Mutants of a minibinder against a polymerase nucleotidyl transferase domain

The target was a polymerase nucleotidyl transferase domain-containing protein from the Terrabacteria group.

Target sequence: MNTVNNNILEYITDKYAPICVILYGSYADGSNDPDSDFDALAVTASGKPYHDTSIIDGVRLDLFVYPAAHFEGGTDWEEIVQIYHGRVALDRDGFGKRLMAGVKEYVDNLPGKSPEDIAAGLGWCEKMLARAGRGDPEGRFRWHWLLIDSLEIYFDALGERYWGPKKALLRMEREHPRALELYSAALGSLDYEALERWIEYIRTVST

Starting binder sequence: MREDFFDALLRVYALEDAIPSERLLYAFHRALRKVKDKFYKTGDSDEFVEDLEEFLSKMRAAYEAWKNGDPRYFELIKLRR

In silico complex, binder last:
């Protein structure tokens, strides 16, 4: 934990006296840069929801403050789903730990896309692959569009949640190295055969 | 390629790049995917462009609310069926 994190956590503690603070985003995983927001969720004993975007030590907060009552009577887990990859920085009576466990259970138990939706996405990929083979600017545009969208469609076929390209590629590196190899080959070259292998791989996963 | 397709897609990615909030970007991607899923099923290019324009309008409003610390952005980003 660096001095900026300590100062911001001290600000949050002093201003809100929170029951828990959960960090997420780049400051939680250490990938932050000078332009990154400090992303956090704080829970307070009382009060009403508040969004604090103050600048502390040159870093803009993206702090969401909720009273504990906000979560009574059932939690809308999708509202706070961003904490799935988060880290509990302060926790009184296990409140933060329970929120983290709840979000994890919610996400891990979400139903996948319907077979019809997966088939539609794959069908689109196959149409785009055929069109990407053109030797003109439209074909090249469709090539790159296919690379972008097919990554998310792959995660649909896999039945895993897509959290954006950065987290997706990291997930593939850890858990799906063959998929990452094929996708990387398609990204790294304008080789139609590499693109074909990637799209075909998605099809095999979806069956 | 249709000029309005290219223009709409370019503006979508430009807005994505401009958003610094992880929470707002998550909502952005979820809402954009709903637009894309509909297009994958229908193949209707005119409808897709219209849906992208509506998406951009709503996400810009959410981004402005976020910039101003306005908690109403929660409602603006709940783009559910």
């Amino acid at each position: 934990m660096n001095t900026v994190n300590n100062n911001i956590l001290e600000y949050i503690t002093d201003k809100y006296a929170p029951i828990c603070v959960i960090l997420y985003g780049s400051y939680a995983d250490g990938s932050n840069d000078p332009d990154s927001d400090f992303d956090a969720l704080a829970v307070t004993a009382s009060g009403k929801p508040y969004h604090d975007t103050s600048i502390i030590d040159g870093v803009r907060l993206d702090l969401f403050v909720y009273p504990a009552a906000h979560f009574e009577g059932g939690t809308d887990w999708e509202e706070i789903v961003q904490i799935y990859h988060g880290r509990v920085a302060l926790d009184r009576d296990g409140f933060g730990k329970r929120l983290m466990a709840g979000v994890k259970e919610y996400v891990d138990n979400l139903p996948g896309k319907s077979p019809e939706d997966i088939a539609a996405g794959l069908g689109w990929c196959e149409k785009m692959l055929a069109r990407a083979g053109r030797g003109d600017p439209e074909g090249r545009f469709r090539w790159h569009w296919l690379l972008i969208d097919s990554l998310e469609i792959y995660f649909d076929a896999l039945g895993e949640r897509y959290w954006g390209p950065k987290k997706a590629l990291l997930r593939m590196e850890r858990e799906h190295p063959r998929a990452l190899e094929l996708y990387s080959a398609a990204l790294g070259s304008l080789d139609y055969e590499a693109l074909e292998r990637w799209i075909e791989y998605i099809r095999t996963v979806s069956t | 390629m249709r000029e309005d397709f290219f223009d709409a897609l370019l503006r979508v990615y430009a807005l994505e790049d401009a958003i610094p909030s992880e929470r707002l970007l998550y909502a952005f991607h979820r809402a954009l995917r709903k637009v894309k899923d509909k297009f994958y099923k229908t193949g209707d290019s005119d409808e897709f462009v219209e849906d992208l324009e509506e998406f951009l309008s709503k996400m810009r409003a959410a981004y402005e609310a976020w910039k101003n610390g306005d908690p109403r952005y929660f409602e603006l980003i709940k783009l559910r069926r």

All structures and outcomes described here were predicted by computation, and none was verified by measurement.

1. The binder mutant Arg23→Leu, Lys41→Arg scored below the starting sequence, which remained the parent. Both positions lay in helix 2. Leu23 still touched the target's Phe64 and Gln82 but lost arginine's hydrogen bonds to Gln82 and the Glu79 backbone. Arg41 preserved the salt bridge to target Asp117 with less packing. Either loss may have mattered.

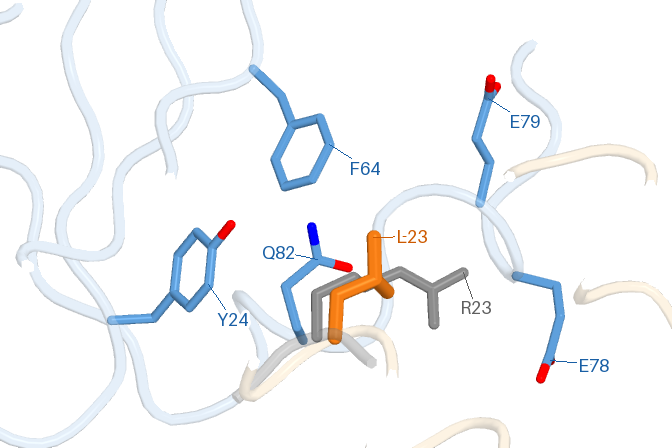
Arg23→Leu near target Phe64, Glu79 and Gln82, with the old side chain gray, the new one orange and target residues blue. The close-ups each come from a single predicted structure, whose polar contacts are dashed; a bond that most other predictions lack is treated as absent in the text.

2. The Tyr40→Leu mutant was predicted to bind more weakly than the parent sequence. From helix 2, tyrosine had rested against the target's Ala120, Gly121, Trp124 and Ile153 and hydrogen-bonded to Asp149. Leucine reached only Trp124, suggesting that this site needed the ring's breadth, its hydroxyl, or both.

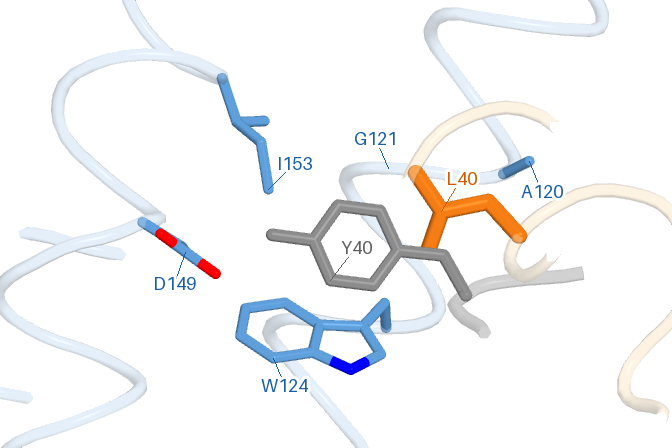
Tyr40→Leu among target Ala120, Gly121, Trp124, Asp149 and Ile153.

3. Ser21→Met scored far below the parent sequence. Serine, in the loop before helix 2, had hydrogen-bonded to target Asp62, a role for which the larger, nonpolar methionine is poorly suited. The mutant could not be placed reliably on the target, so this explanation remained tentative.

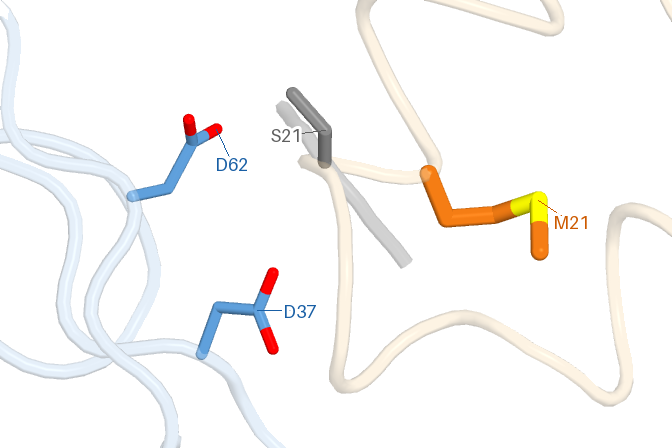
Ser21→Met laid onto the parent's pose, beside target Asp37 and Asp62.

4. Arg80→Ala was predicted to bind more tightly and became the parent sequence. Neither side chain at this helix 4 position made a lasting contact with the target. Elsewhere, binder Leu10 gained packing against target Phe141, while binder Tyr26 lost hydrogen bonds to target Glu78 and Arg161. These mixed shifts did not explain the gain.

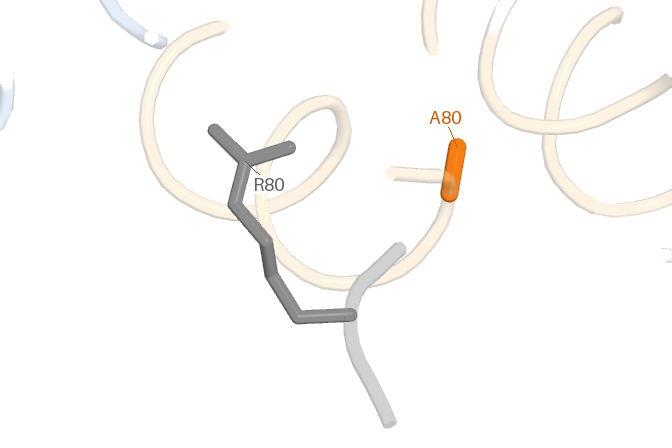
Arg80→Ala, with the old binder laid onto the new pose and no target residue close enough to draw.

5. The double mutant Lys36→Tyr, Phe48→Tyr scored far below the parent sequence. Lys36 in helix 2 had formed a salt bridge with target Asp149, and Phe48 in helix 3 had leaned on target Trp145. Removing the charge or burying a hydroxyl could have been costly, but the mutant's modelled position was too uncertain to tell.

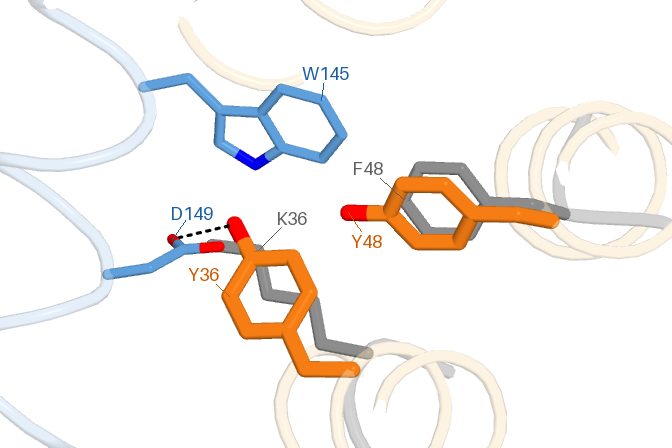
Lys36→Tyr and Phe48→Tyr with target Trp145 and Asp149.

6. With Tyr40→Val and Trp66→Tyr, the binder was predicted to bind much more weakly. Valine retained the target's Ala120 and Trp124 but lost Gly121, Ile153 and the hydrogen bond to Asp149. In helix 3, Tyr66 packed much as tryptophan had, but hydrogen-bonded to target Asp37 and Arg60 instead of His51 and Asp62. Shortening residue 40 probably contributed, as in mutant 2.

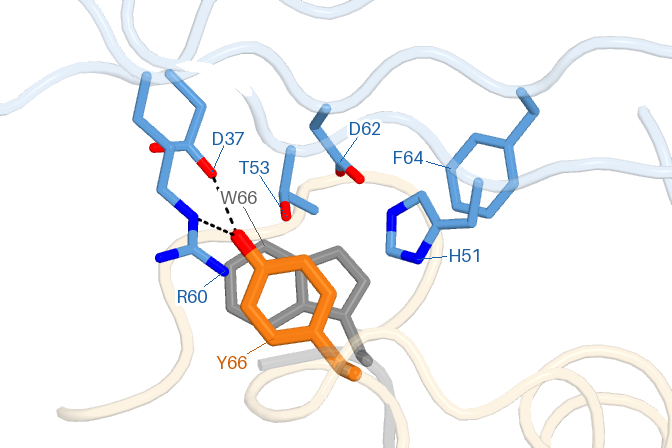
Trp66→Tyr near target Asp37, His51, Arg60 and Asp62.

7. Glu22→Asp with Arg23→Leu scored far below the parent sequence. The shorter acid in helix 2 lost its salt bridge to target Lys167 and its packing against Tyr24 and Gly25, yet stayed near the target's like-charged Asp39. Leu23 lost contact with target Glu79. Repulsion without a compensating bridge was a plausible cause, although the mutations were not separated.

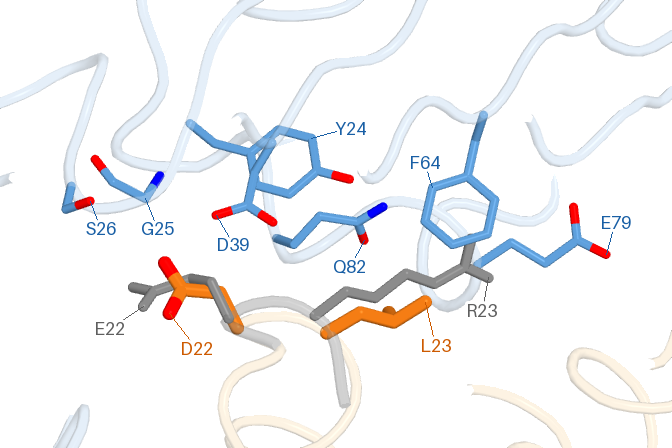
Glu22→Asp and Arg23→Leu near target Tyr24, Asp39, Phe64 and Glu79.

8. Arg33→Lys scored about level with the parent sequence and was not kept. In helix 2, lysine maintained the salt bridge to target Asp156, lost the one to Glu152, and remained near the target's positive Lys113. The Glu152 bridge thus appeared dispensable.

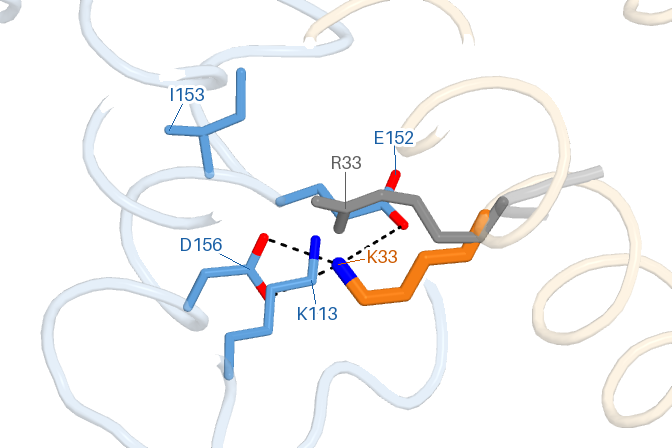
Arg33→Lys beside target Lys113, Glu152 and Asp156.

9. The mutant Phe6→Val, His29→Tyr scored above the parent sequence, and both mutations were carried forward. Valine in helix 1 preserved the contact with target Phe141. In helix 2, histidine had only grazed target Gly164, whereas tyrosine lay against Trp163, Gly164 and Pro165. Better coverage of this target loop may have helped, though neither mutation was tested alone.

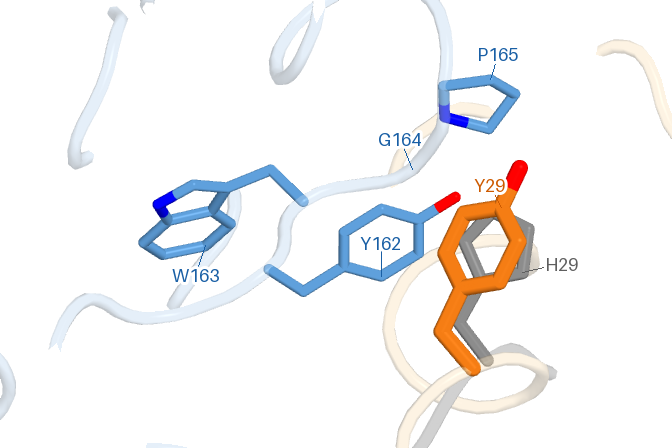
His29→Tyr beside target Trp163, Gly164 and Pro165.

10. Lys36→His with Asp37→Phe was predicted to bind much more weakly. These helix 2 neighbors had formed salt bridges with target Asp149 and Lys113, respectively. Histidine hardly reached Asp149, and phenylalanine lay against the target's Lys113 and Asp156. Rings were probably poor substitutes for paired charges on so polar a surface.

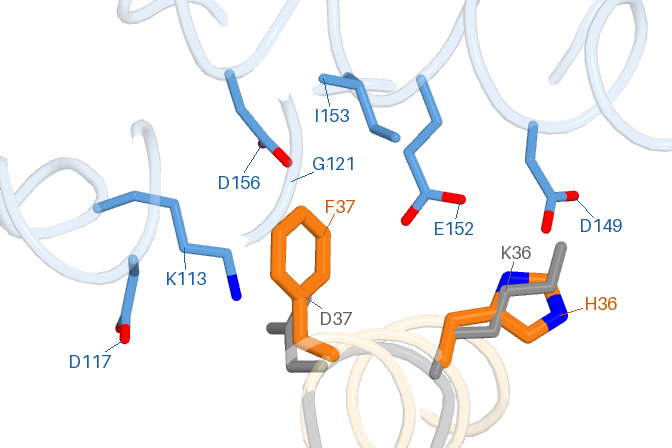
Lys36→His and Asp37→Phe near target Lys113, Asp149 and Asp156.

11. Arg23→Pro was predicted to bind more tightly and entered the parent sequence. Proline gave up arginine's polar links to the target's Tyr66 and Glu79, kept its packing against Phe64 and Gln82, and added Tyr24. Proline is often tolerated at the start of a helix, and here its rigid ring may have steadied helix 2 while fitting an aromatic patch.

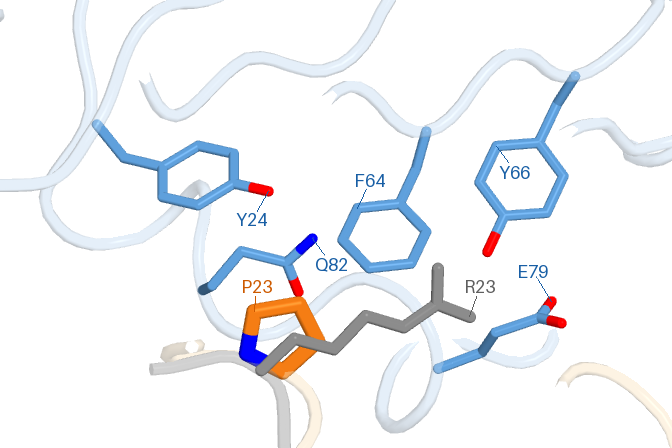
Arg23→Pro among target Tyr24, Phe64, Tyr66, Glu79 and Gln82.

12. The mutant Tyr13→Arg, Ser replacing arginine at position 33 (Arg33→Ser), scored above the parent sequence and replaced it. In helix 1, Arg13 still touched target Ile148 but lost a hydrogen bond to Asp149. Ser33 traded the salt bridge with target Asp156 for hydrogen bonds to Lys113 and Glu152, and binder Lys36 gained a bridge to Glu152. Relief of repulsion from target Lys113 may have contributed, but each mutation's share was unknown.

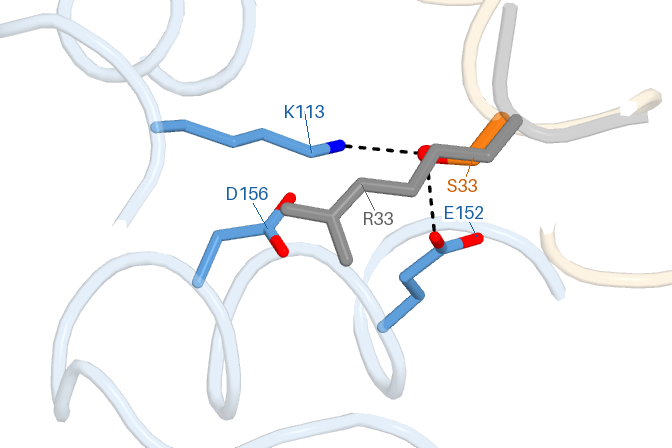
Arg33→Ser beside target Lys113, Glu152 and Asp156.

13. Pro23→Gln with Trp66→Tyr scored below the parent sequence. Glutamine hydrogen-bonded to the backbone of target Glu79 but left Tyr24 and Phe64. Tyr66 lost tryptophan's hydrogen bonds to target His51 and Asp62, along with its contact with Arg60, and binder Ser21 also released Asp62. New salt bridges near the binder's C-terminus apparently did not compensate.

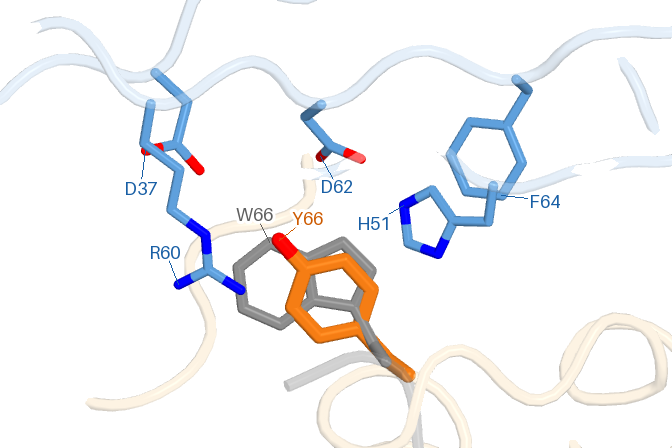
Trp66→Tyr near target His51, Arg60 and Asp62.

14. Asp37→Arg left predicted binding about unchanged and was not adopted. Arginine packed against the target's Lys113 and Asp117 but exchanged the Lys113 salt bridge for a like-charge approach. Aspartate had itself sat near the target's acidic Asp117 and Asp156, so either charge probably met both attraction and repulsion.

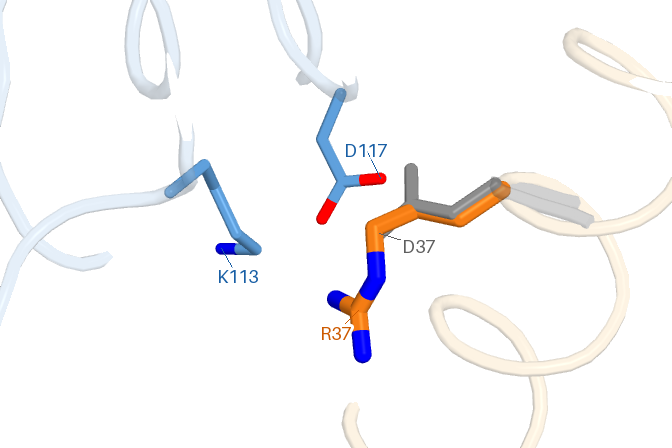
Asp37→Arg beside target Lys113 and Asp117.

15. Asp37→His scored on a par with the parent sequence, which was retained. Histidine still touched target Lys113 and hydrogen-bonded to Asp156, perhaps offsetting the lost salt bridge. This tolerance suggested that mutant 10 had suffered from changing Lys36 or introducing phenylalanine, more than from losing aspartate.

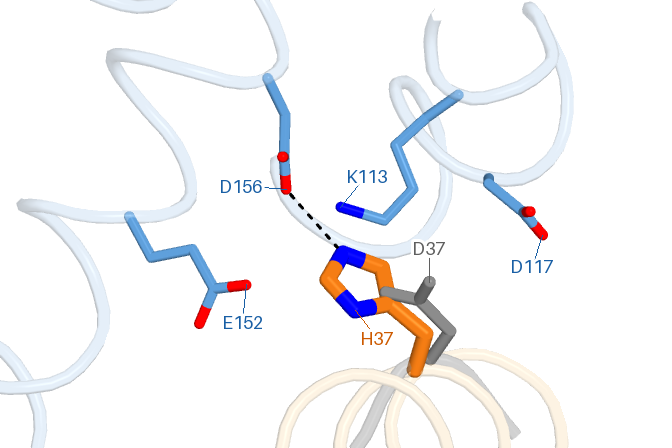
Asp37→His near target Lys113, Asp117 and Asp156.

16. Tyr29→Trp was predicted to bind about as tightly as the parent sequence, and tyrosine stayed. Both rings covered the target's Trp163, Gly164 and Pro165, so the extra bulk found no new partner.

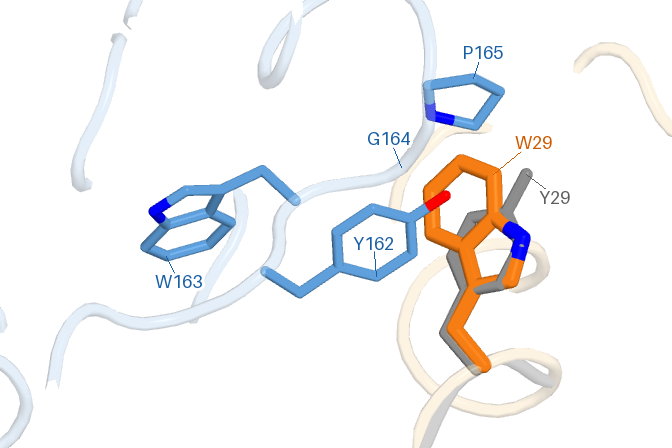
Tyr29→Trp beside target Trp163, Gly164 and Pro165.

The best design overall carried Phe6→Val, Tyr13→Arg, Arg23→Pro, His29→Tyr, Arg33→Ser and Arg80→Ala. It scored far above the starting sequence, and its interface was predicted with confidence.

Final binder sequence: MREDFVDALLRVRALEDAIPSEPLLYAFYRALSKVKDKFYKTGDSDEFVEDLEEFLSKMRAAYEAWKNGDPRYFELIKLAR

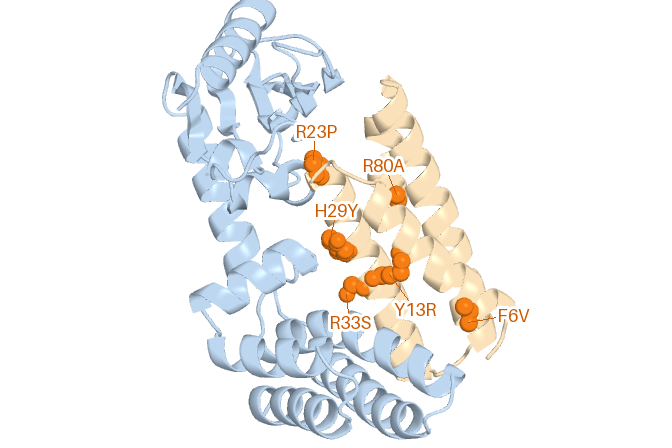
The final complex, with the target pale blue, the binder pale orange and side chains that differ from the start as orange spheres.

The predictions favored an interface built around binder helix 2. Its clearest preferences were Pro23 against target Tyr24 and Phe64, Tyr40 spanning target Trp124 and Asp149, and, just before the helix, a small, polar Ser21 facing target Asp62. Evidence from paired mutations also favored Glu22 reaching target Lys167, Lys36 bridging target Asp149, a large aromatic residue at 29, and a small, neutral hydrogen-bonding residue at 33. Outside that helix, binder Trp66 engaged target His51 and Asp62, while nonpolar residues at binder positions 5, 6, 9 and 48 covered target Phe141 and Trp145.

Binder position 37 accepted aspartate, arginine or histidine. The predictions disfavored methionine at 21 and smaller aliphatic residues at 40. Less certainly, because these appeared only in double mutants, they also disfavored a shorter acid at 22, leucine or glutamine at 23, rings at 36, phenylalanine at 37, and tyrosine at 48 or 66.